Client: A phenylalanine in one of the target's loops has several binder side chains gathered around it. The target is a substrate-binding periplasmic protein from unclassified Roseateles, possibly just one domain, and my design is a 75-residue minibinder.

Target: MLVAPVVALQMALAPAAPLTVLKLCVSGQPTTPEGIGVFHQRVLAAARPLDLDIEHYAAPRARCLQDTRTGKADALIGVFSPDRQTWLAYPTRNGQLSPDLAVGNIQIRIYRRVGTKVDWDGRNLTGLDGQPLGLKFGSSYGTGLAGLGVPLDERAMTNEQLVAKLIRGRVGAVLLTDEAIQLVSALPSGQIESLPRPYGTMQLYLAVNRDFERTHSDLVQALWASLAEKPERSRR

Starting binder: MTKKEKLEEAMFEFFKDREINAETIQEFVDEYINKNTDLNVKVTYKDGSYIVEAKGEVSDFYFIDDALEHLISLV

Computed backbone of the complex, before any changes:
């Protein structure tokens, strides 16, 4: 009689434990040529060894902030802000943020026409040949630019107007973020290029709804630790 | 001129000799947007972000120039 084997087989089929789900709202990030979000990929990779499933959706930044504040989403990728800290939890090391805890960054870049000699070494902008540096009207990263000793053109009201000025040769270079340039429509390839050194950089963190972090603190801390172990290794 | 082009010109002239901050942007939107529409635009600055509310929709910008461009897009 085969009664014992049947009992042993039933014991071997224990069900898998369900995973905790973190709902991630993604906005405004660099993509691979295949259209896959770079910051989103880093979060997925960091979660893979954990008992944590990532469900994601794409939305504008304002929607991600609203959804994460109300708990419709559990996390977003964004800047640190003291006001946001009342409803978002951020990763810290010894009570401090640092760039190595970031998922990634927003870079403010200098763009030139392909074939010009405009150059940025981190301190000096050269090769404009008397043409101005273009900025959007009201640019908040333009306050440090007075020290460069270059003429400024700050009259463009939109990213598209600013890029058009560069292409048409009305300015020698422009400042734009990686996100802003991706939103400019009808940009023919090969006309403009970014300089390799950014003008400025803003760090972006995986920020978690504070109630979710409180309820799942071990998993959230493990996710942040996993993100910090190998920042930028996936860019290879 | 289009509505957007009129608003762009008004924005340039308004801020020609004013500081650009959340308070002066609110003065601008009250004069040139809220008087003429039902958008009820509110602009605040809070902890490194410009927050623009229009018709109950909230937008958040790290940089003031992106907030200004967004205002143009509302008309």
């Amino acid at each position: 009689m085969l009664v014992a084997p049947v009992v042993a087989l039933q014991m071997a089929l224990a069900p898998a434990a369900p995973l905790t789900v973190l709902k991630l709202c993604v906005s405004g990030q660099p993509t691979t040529p295949e259209g896959i979000g770079v910051f989103h990929q880093r979060v997925l990779a960091a979660a893979r060894p954990l008992d944590l499933d990532i469900e994601h959706y794409a939305a504008p930044r304002a929607r991600c902030l609203q959804d994460t504040r109300t708990g419709k989403a559990d996390a977003l990728i964004g800047v640190f802000s003291p006001d946001r800290q009342t409803w978002l939890a951020y990763p810290t090391r010894n009570g401090q943020l640092s760039p190595d805890l970031a998922v990634g960054n927003i870079q403010i870049r200098i763009y030139r026409r392909v074939g010009t000699k405009v150059d940025w070494d981190g301190r000096n902008l050269t090769g404009l040949d008397g043409q101005p540096l273009g900025l959007k009207f009201g640019s908040s990263y333009g306050t440090g630019l007075a020290g460069l000793g270059v003429p400024l053109d700050e009259r463009a009201m939109t990213n598209e107007q600013l890029v058009a000025k560069l292409i048409r040769g009305r300015v020698g270079a422009v400042l734009l973020t990686d996100e802003a340039i991706q939103l400019v429509s009808a940009l023919p390839s090969g006309q403009i290029e970014s300089l390799p050194r950014p003008y400025g950089t803003m760090q972006l963190y995986l920020a978690v709804n504070r109630d979710f972090e409180r309820t799942h603190s071990d998993l959230v801390q493990a996710l942040w630790a996993s993100l910090a172990e190998k920042p930028e290794r996936s860019r290879r | 001129m289009t509505k957007k082009e009129k608003l762009e010109e008004a924005m340039f002239e308004f801020f020609k000799d004013r500081e650009i901050n959340a308070e002066t942007i609110q003065e601008f939107v009250d004069e040139y947007i809220n008087k003429n529409t039902d958008l009820n635009v509110k602009v605040t600055y809070k902890d490194g972000s410009y927050i623009v509310e229009a018709k109950g929709e909230v937008s958040d910008f790290y940089f003031i120039d992106d907030a200004l461009e967004h205002l143009i897009s509302l008309v």

Consultant: That is target F137, next to K136. Every structure and outcome here is computed, with no experiment to confirm it. Each step substitutes binder residues and is compared with the reference, the best design so far.

Client: What do E8->Y and F63->Y do to the strength of the complex?

Consultant: They are predicted to weaken it greatly, leaving no reliable binding arrangement. In the reference, E8 in helix 1 hydrogen-bonds to target Q161, while loop residue F63 nestles among target I108, Y141, T177 and M202. A hydroxyl may suit that largely hydrophobic pocket poorly, but either substitution could be responsible.

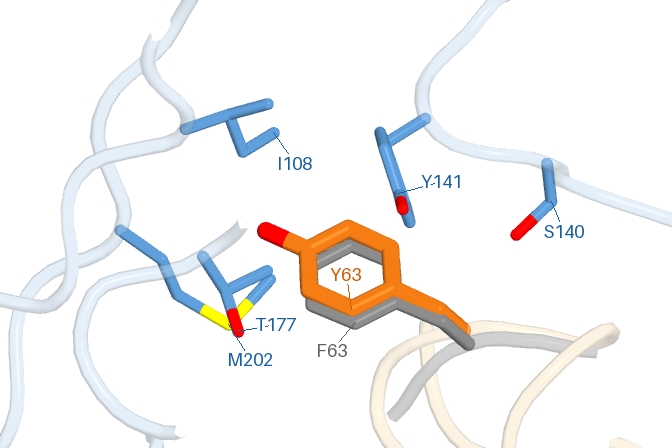
F63->Y near target I108, Y141, T177 and M202, with the old side chain gray, the new one orange and target residues blue. Dashes in these pictures mark polar contacts in a single prediction; a bond that most other predictions lack is treated as absent in the text.

Client: How do E57->Q and F63->I alter recognition of the target?

Consultant: Predicted recognition worsens sharply, with no dependable placement. E57, in strand 3, has no consistent target contact, so suspicion falls on F63. Isoleucine is hydrophobic too, but may not fill the ring's space.

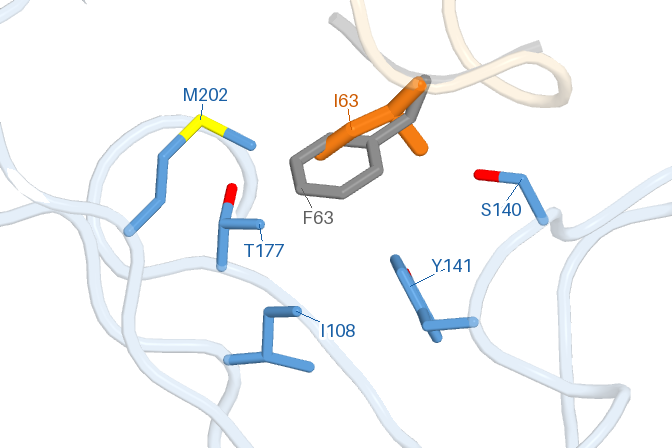
F63->I, overlaid on the earlier pose, near target I108, Y141 and M202.

Client: What's the verdict on F15->E with D66->Y?

Consultant: Unfavorable: much weaker predicted binding, and an uncertain position. The pair removes F15's aromatic contact with target F137 and the salt bridge from D66, in helix 3, to target K136. Either loss could matter.

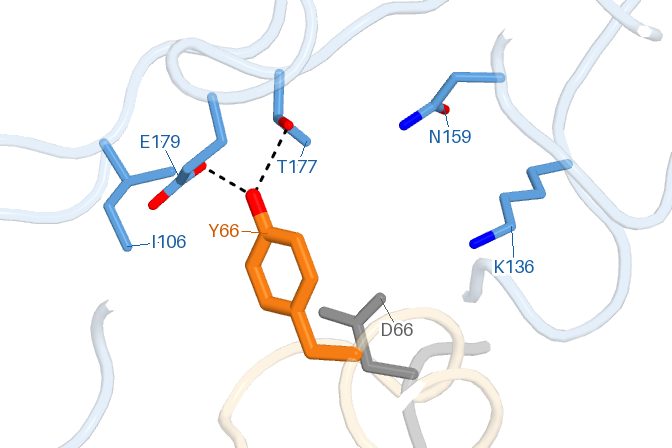
D66->Y near target K136, T177 and E179.

Client: Would an E69->W variant lose grip?

Consultant: Yes, its modelled grip loosens drastically, and it cannot be placed reliably. E69, in helix 3, forms a salt bridge with target K136, touches T158 and hydrogen-bonds to the N159 backbone. A bulky, uncharged ring presumably cannot take over that polar role.

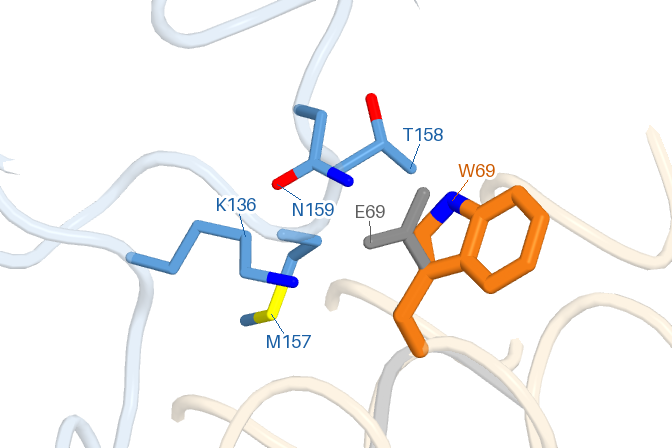
E69->W, overlaid on the earlier pose, near target K136, T158 and N159.

Client: Does D65->S reduce affinity?

Consultant: No, predicted affinity increases, making this the reference. In helix 3, D65 lay against target K136 and S139; serine touches K136 and G138. Aspartate had no salt bridge there, so a smaller, neutral side chain may fit the loop more comfortably.

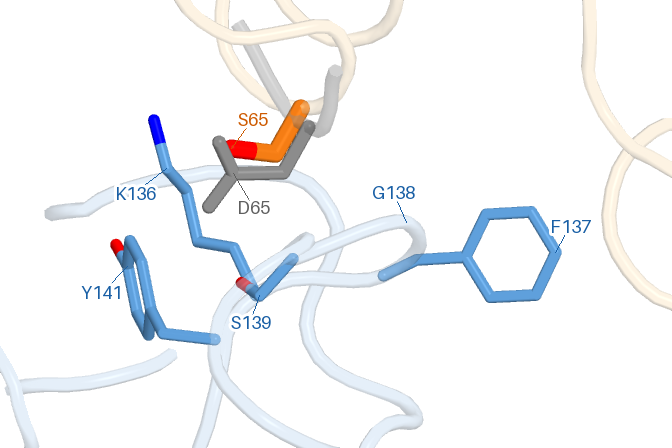
D65->S near target K136, G138 and S139.

Client: What do F12->R and I51->S do to the complex's strength?

Consultant: They strengthen it in the prediction, and both carry forward. In helix 1, R12 retains the phenylalanine's contacts with target F137, R155 and M157 and adds a hydrogen bond to the R155 backbone, despite the like charges. Position 51, in strand 2, has no stable contact before or after. The new bond may explain the gain, but neither substitution is isolated.

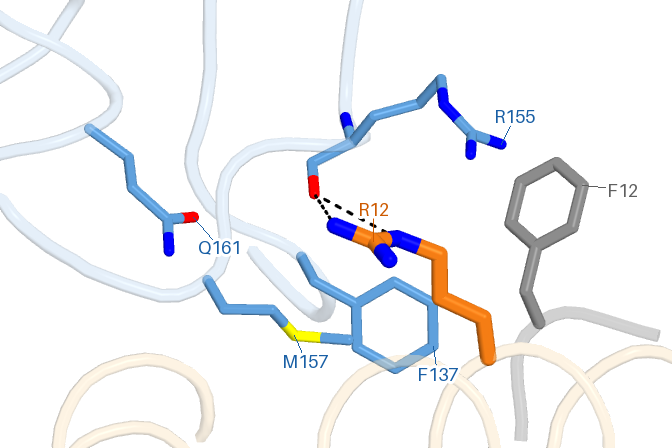
F12->R near target F137, R155 and M157.

Client: How do E8->F and V58->M alter recognition?

Consultant: Predicted recognition worsens. F8 spreads across target F137, R155, A156 and M157 but loses the Q161 hydrogen bond. Binder M11 and R12 leave M157, and R12 loses its backbone bond, so the ring may displace useful neighbors. M58, in strand 3, touches target P60 as valine did.

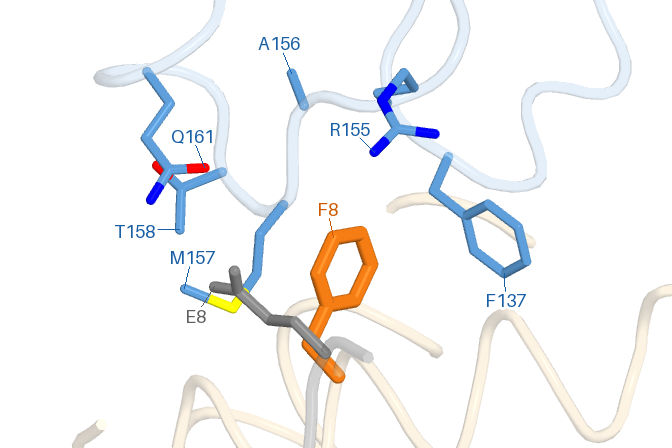
E8->F near target F137, R155, M157 and Q161.

Client: What's the verdict on D47->G with E69->L?

Consultant: Unfavorable: far weaker predicted binding, with no trustworthy arrangement. In the reference, loop residue D47 forms a salt bridge with target R84, and E69 bridges K136 and hydrogen-bonds to N159. Neither replacement can offer a charged partner.

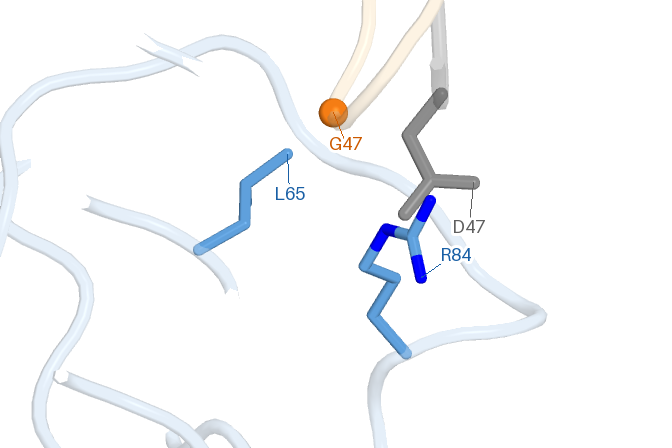
D47->G near target L65 and R84.

Client: Would D47->N with D66->E cost it grip?

Consultant: Yes, the expected grip loosens greatly. E66 preserves the salt bridge to target K136. N47 keeps a backbone hydrogen bond to target R84 but loses the salt bridge. That suggests the charge matters, although the longer E66 could contribute.

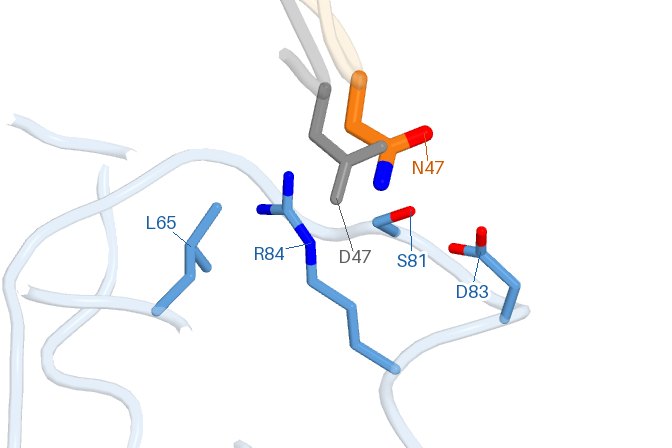
D47->N near target L65, D83 and R84.

Client: Do R12->Q and D47->N reduce affinity?

Consultant: Yes, predicted affinity falls steeply. Q12 still hydrogen-bonds to the target R155 backbone, though it lies against that residue less. N47 touches target L65 and R84, again without a salt bridge. The shared substitution strengthens the case for an acid at 47 without proving it.

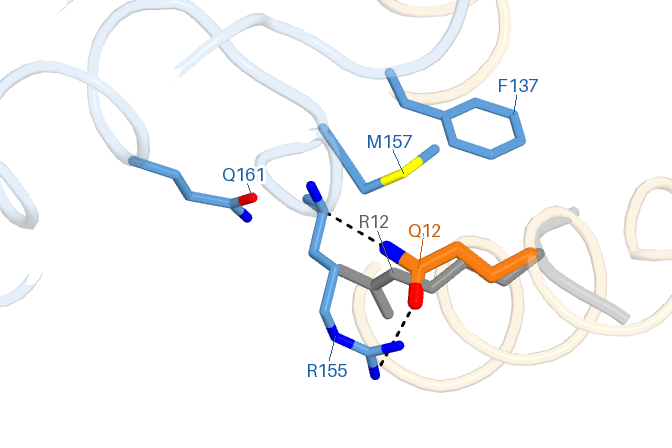
R12->Q near target F137, R155 and M157.

Client: What do D60->E and F63->L do to the complex's strength?

Consultant: They weaken it greatly in the model. In strand 3, D60 touched target R61; E60 adds hydrogen bonds to S27 and G28. But L63 only grazes target Y141 and T177, abandoning I106, I108 and M202, and binder Y62 loses target R61 and V79. The new bonds apparently cannot offset an underfilled pocket.

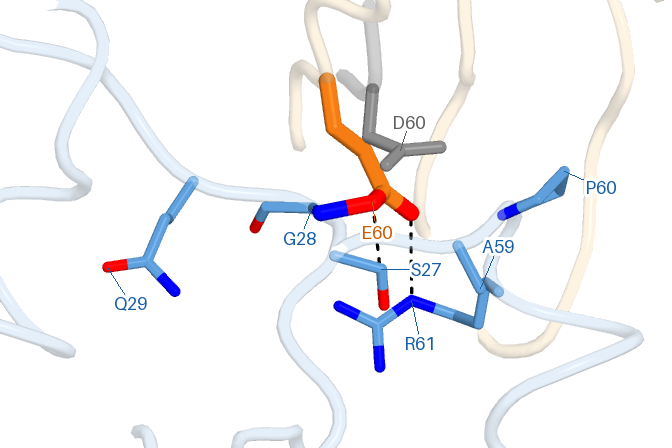
D60->E near target S27, G28 and R61.

Client: How does Y62->W alter recognition?

Consultant: Predicted recognition is essentially unchanged, so Y62 stays. Tryptophan at this loop position covers the same target residues, R61, V79, I106, M202 and L204, but drops the hydrogen bond to R61. The patch seems to accept either ring.

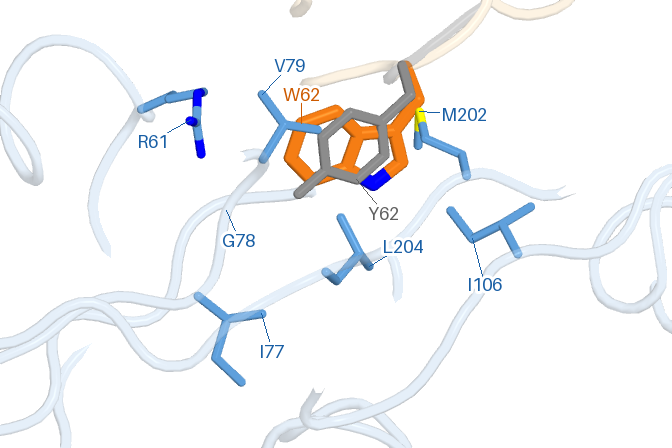
Y62->W near target R61, V79, I106, M202 and L204.

Client: What's the verdict on S49->E?

Consultant: Indifferent: no real change in predicted binding, so the reference stands. In strand 2, serine's hydrogen bond to target R61 gives way to salt bridges with R61 and R84. Binder D66 also ends up near the like charge of target E179, which might offset them.

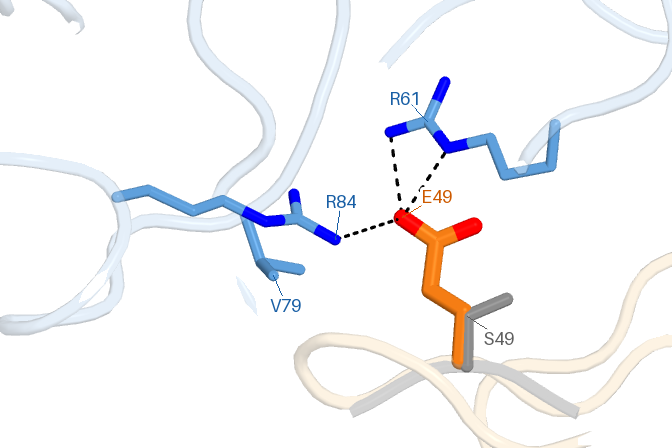
S49->E near target R61 and R84.

Client: Would D60->Y with Y62->P cost it grip?

Consultant: Yes, the predicted grip is far looser, with no credible placement. Proline removes the ring covering target I106, M202 and L204 and constrains the backbone, while tyrosine adds bulk beside target R61. Their effects cannot be separated.

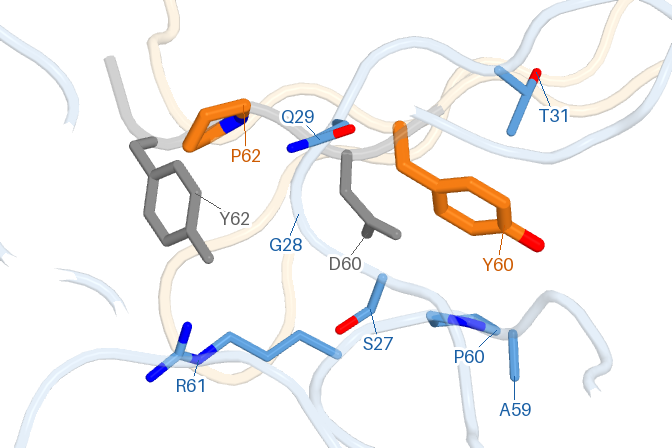
D60->Y and Y62->P, with target S27, G28, Q29 and R61.

Client: Do K46->E and D60->G reduce affinity?

Consultant: No, computed affinity rises, and both join the reference. In strand 1, K46 merely brushed target R84; E46 rests against target R61 and A62, plausibly suiting this positive surface. G60 gives up contact with R61 for a backbone-to-backbone hydrogen bond with target Q29, perhaps because glycine allows a closer approach. Binder S51 now reaches target P60 and the R61 backbone, while Y62 leaves R61 and V79. Neither substitution can take sole credit.

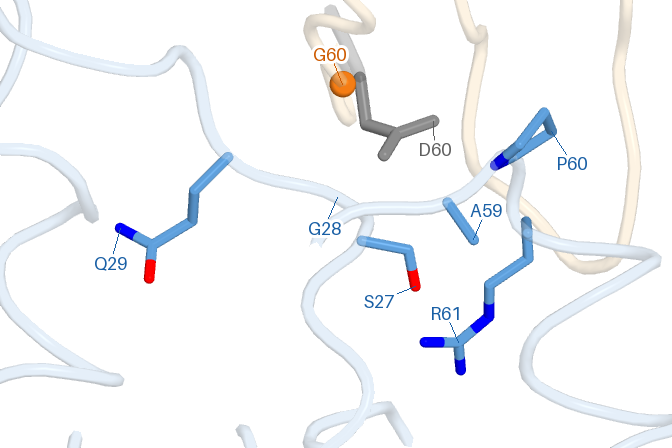
D60->G near target G28, Q29 and R61.

Client: What do E8->M and E69->V do to the complex's strength?

Consultant: They are expected to weaken it greatly. M8 still touches target M157 but loses the Q161 hydrogen bond. V69 touches target K136 without the salt bridge or the bonds to N159. Hydrophobic contact seems a poor replacement for these polar links.

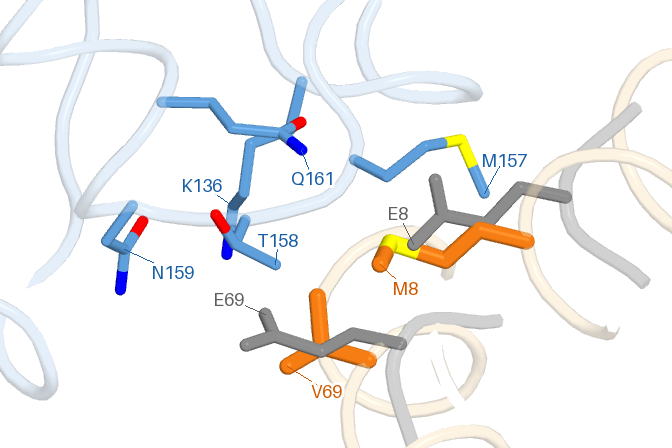
E69->V and E8->M near target K136, M157, N159 and Q161.

Client: How do G60->N and F63->S alter recognition?

Consultant: Predicted recognition worsens markedly. N60 trades the bond with target Q29 for one to the S27 backbone, and binder F61 loses target P30. S63 makes no lasting contact, and the vacated hydrophobic pocket is a likely cause.

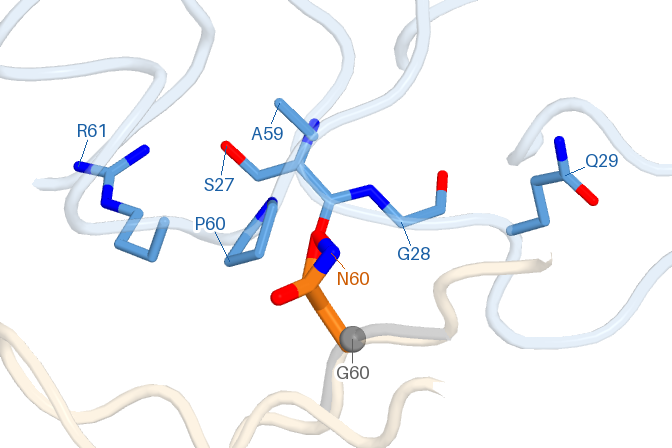
G60->N near target S27, G28 and Q29.

Client: Which design comes out best?

Consultant: The one combining F12->R, K46->E, I51->S, D60->G and D65->S. Its predicted binding is far better than the starting design's, and its interface is modelled with confidence.

Final binder: MTKKEKLEEAMREFFKDREINAETIQEFVDEYINKNTDLNVKVTYEDGSYSVEAKGEVSGFYFISDALEHLISLV

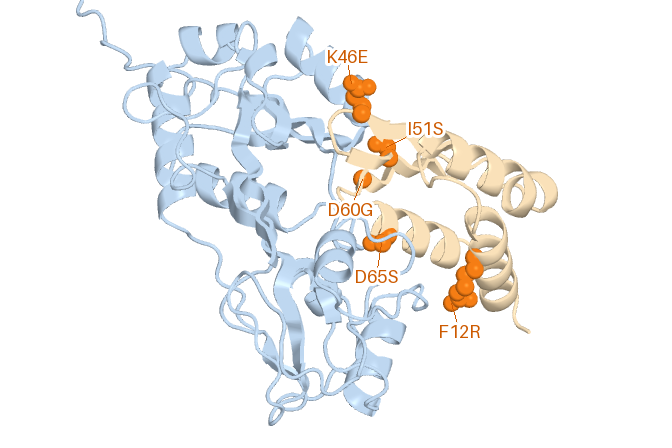
The final complex, with the target pale blue, the binder pale orange and side chains that differ from the start as orange spheres.

Client: What does this target want from a binder?

Consultant: The predictions favor aromatic rings against its hydrophobic surface: phenylalanine at binder position 63, and tyrosine or tryptophan at 62. Around target F137, they favor keeping binder M11, F15, I20 and L68 in contact, with R12 reaching the R155 backbone.

They favor acids at 66 and 69 for target K136, at 46 and 47 near target R61 and R84, and at 8 for the hydrogen bond to Q161. Small residues appear to suit 65 and 60, beside the target's loops.

They argue against shrinking F63, neutralizing D47 or making E8 or E69 hydrophobic, though of these only E69->W stands alone as evidence. Extra contacts are not enough: a larger ring at 62 and added salt bridges at 49 bring no predicted gain.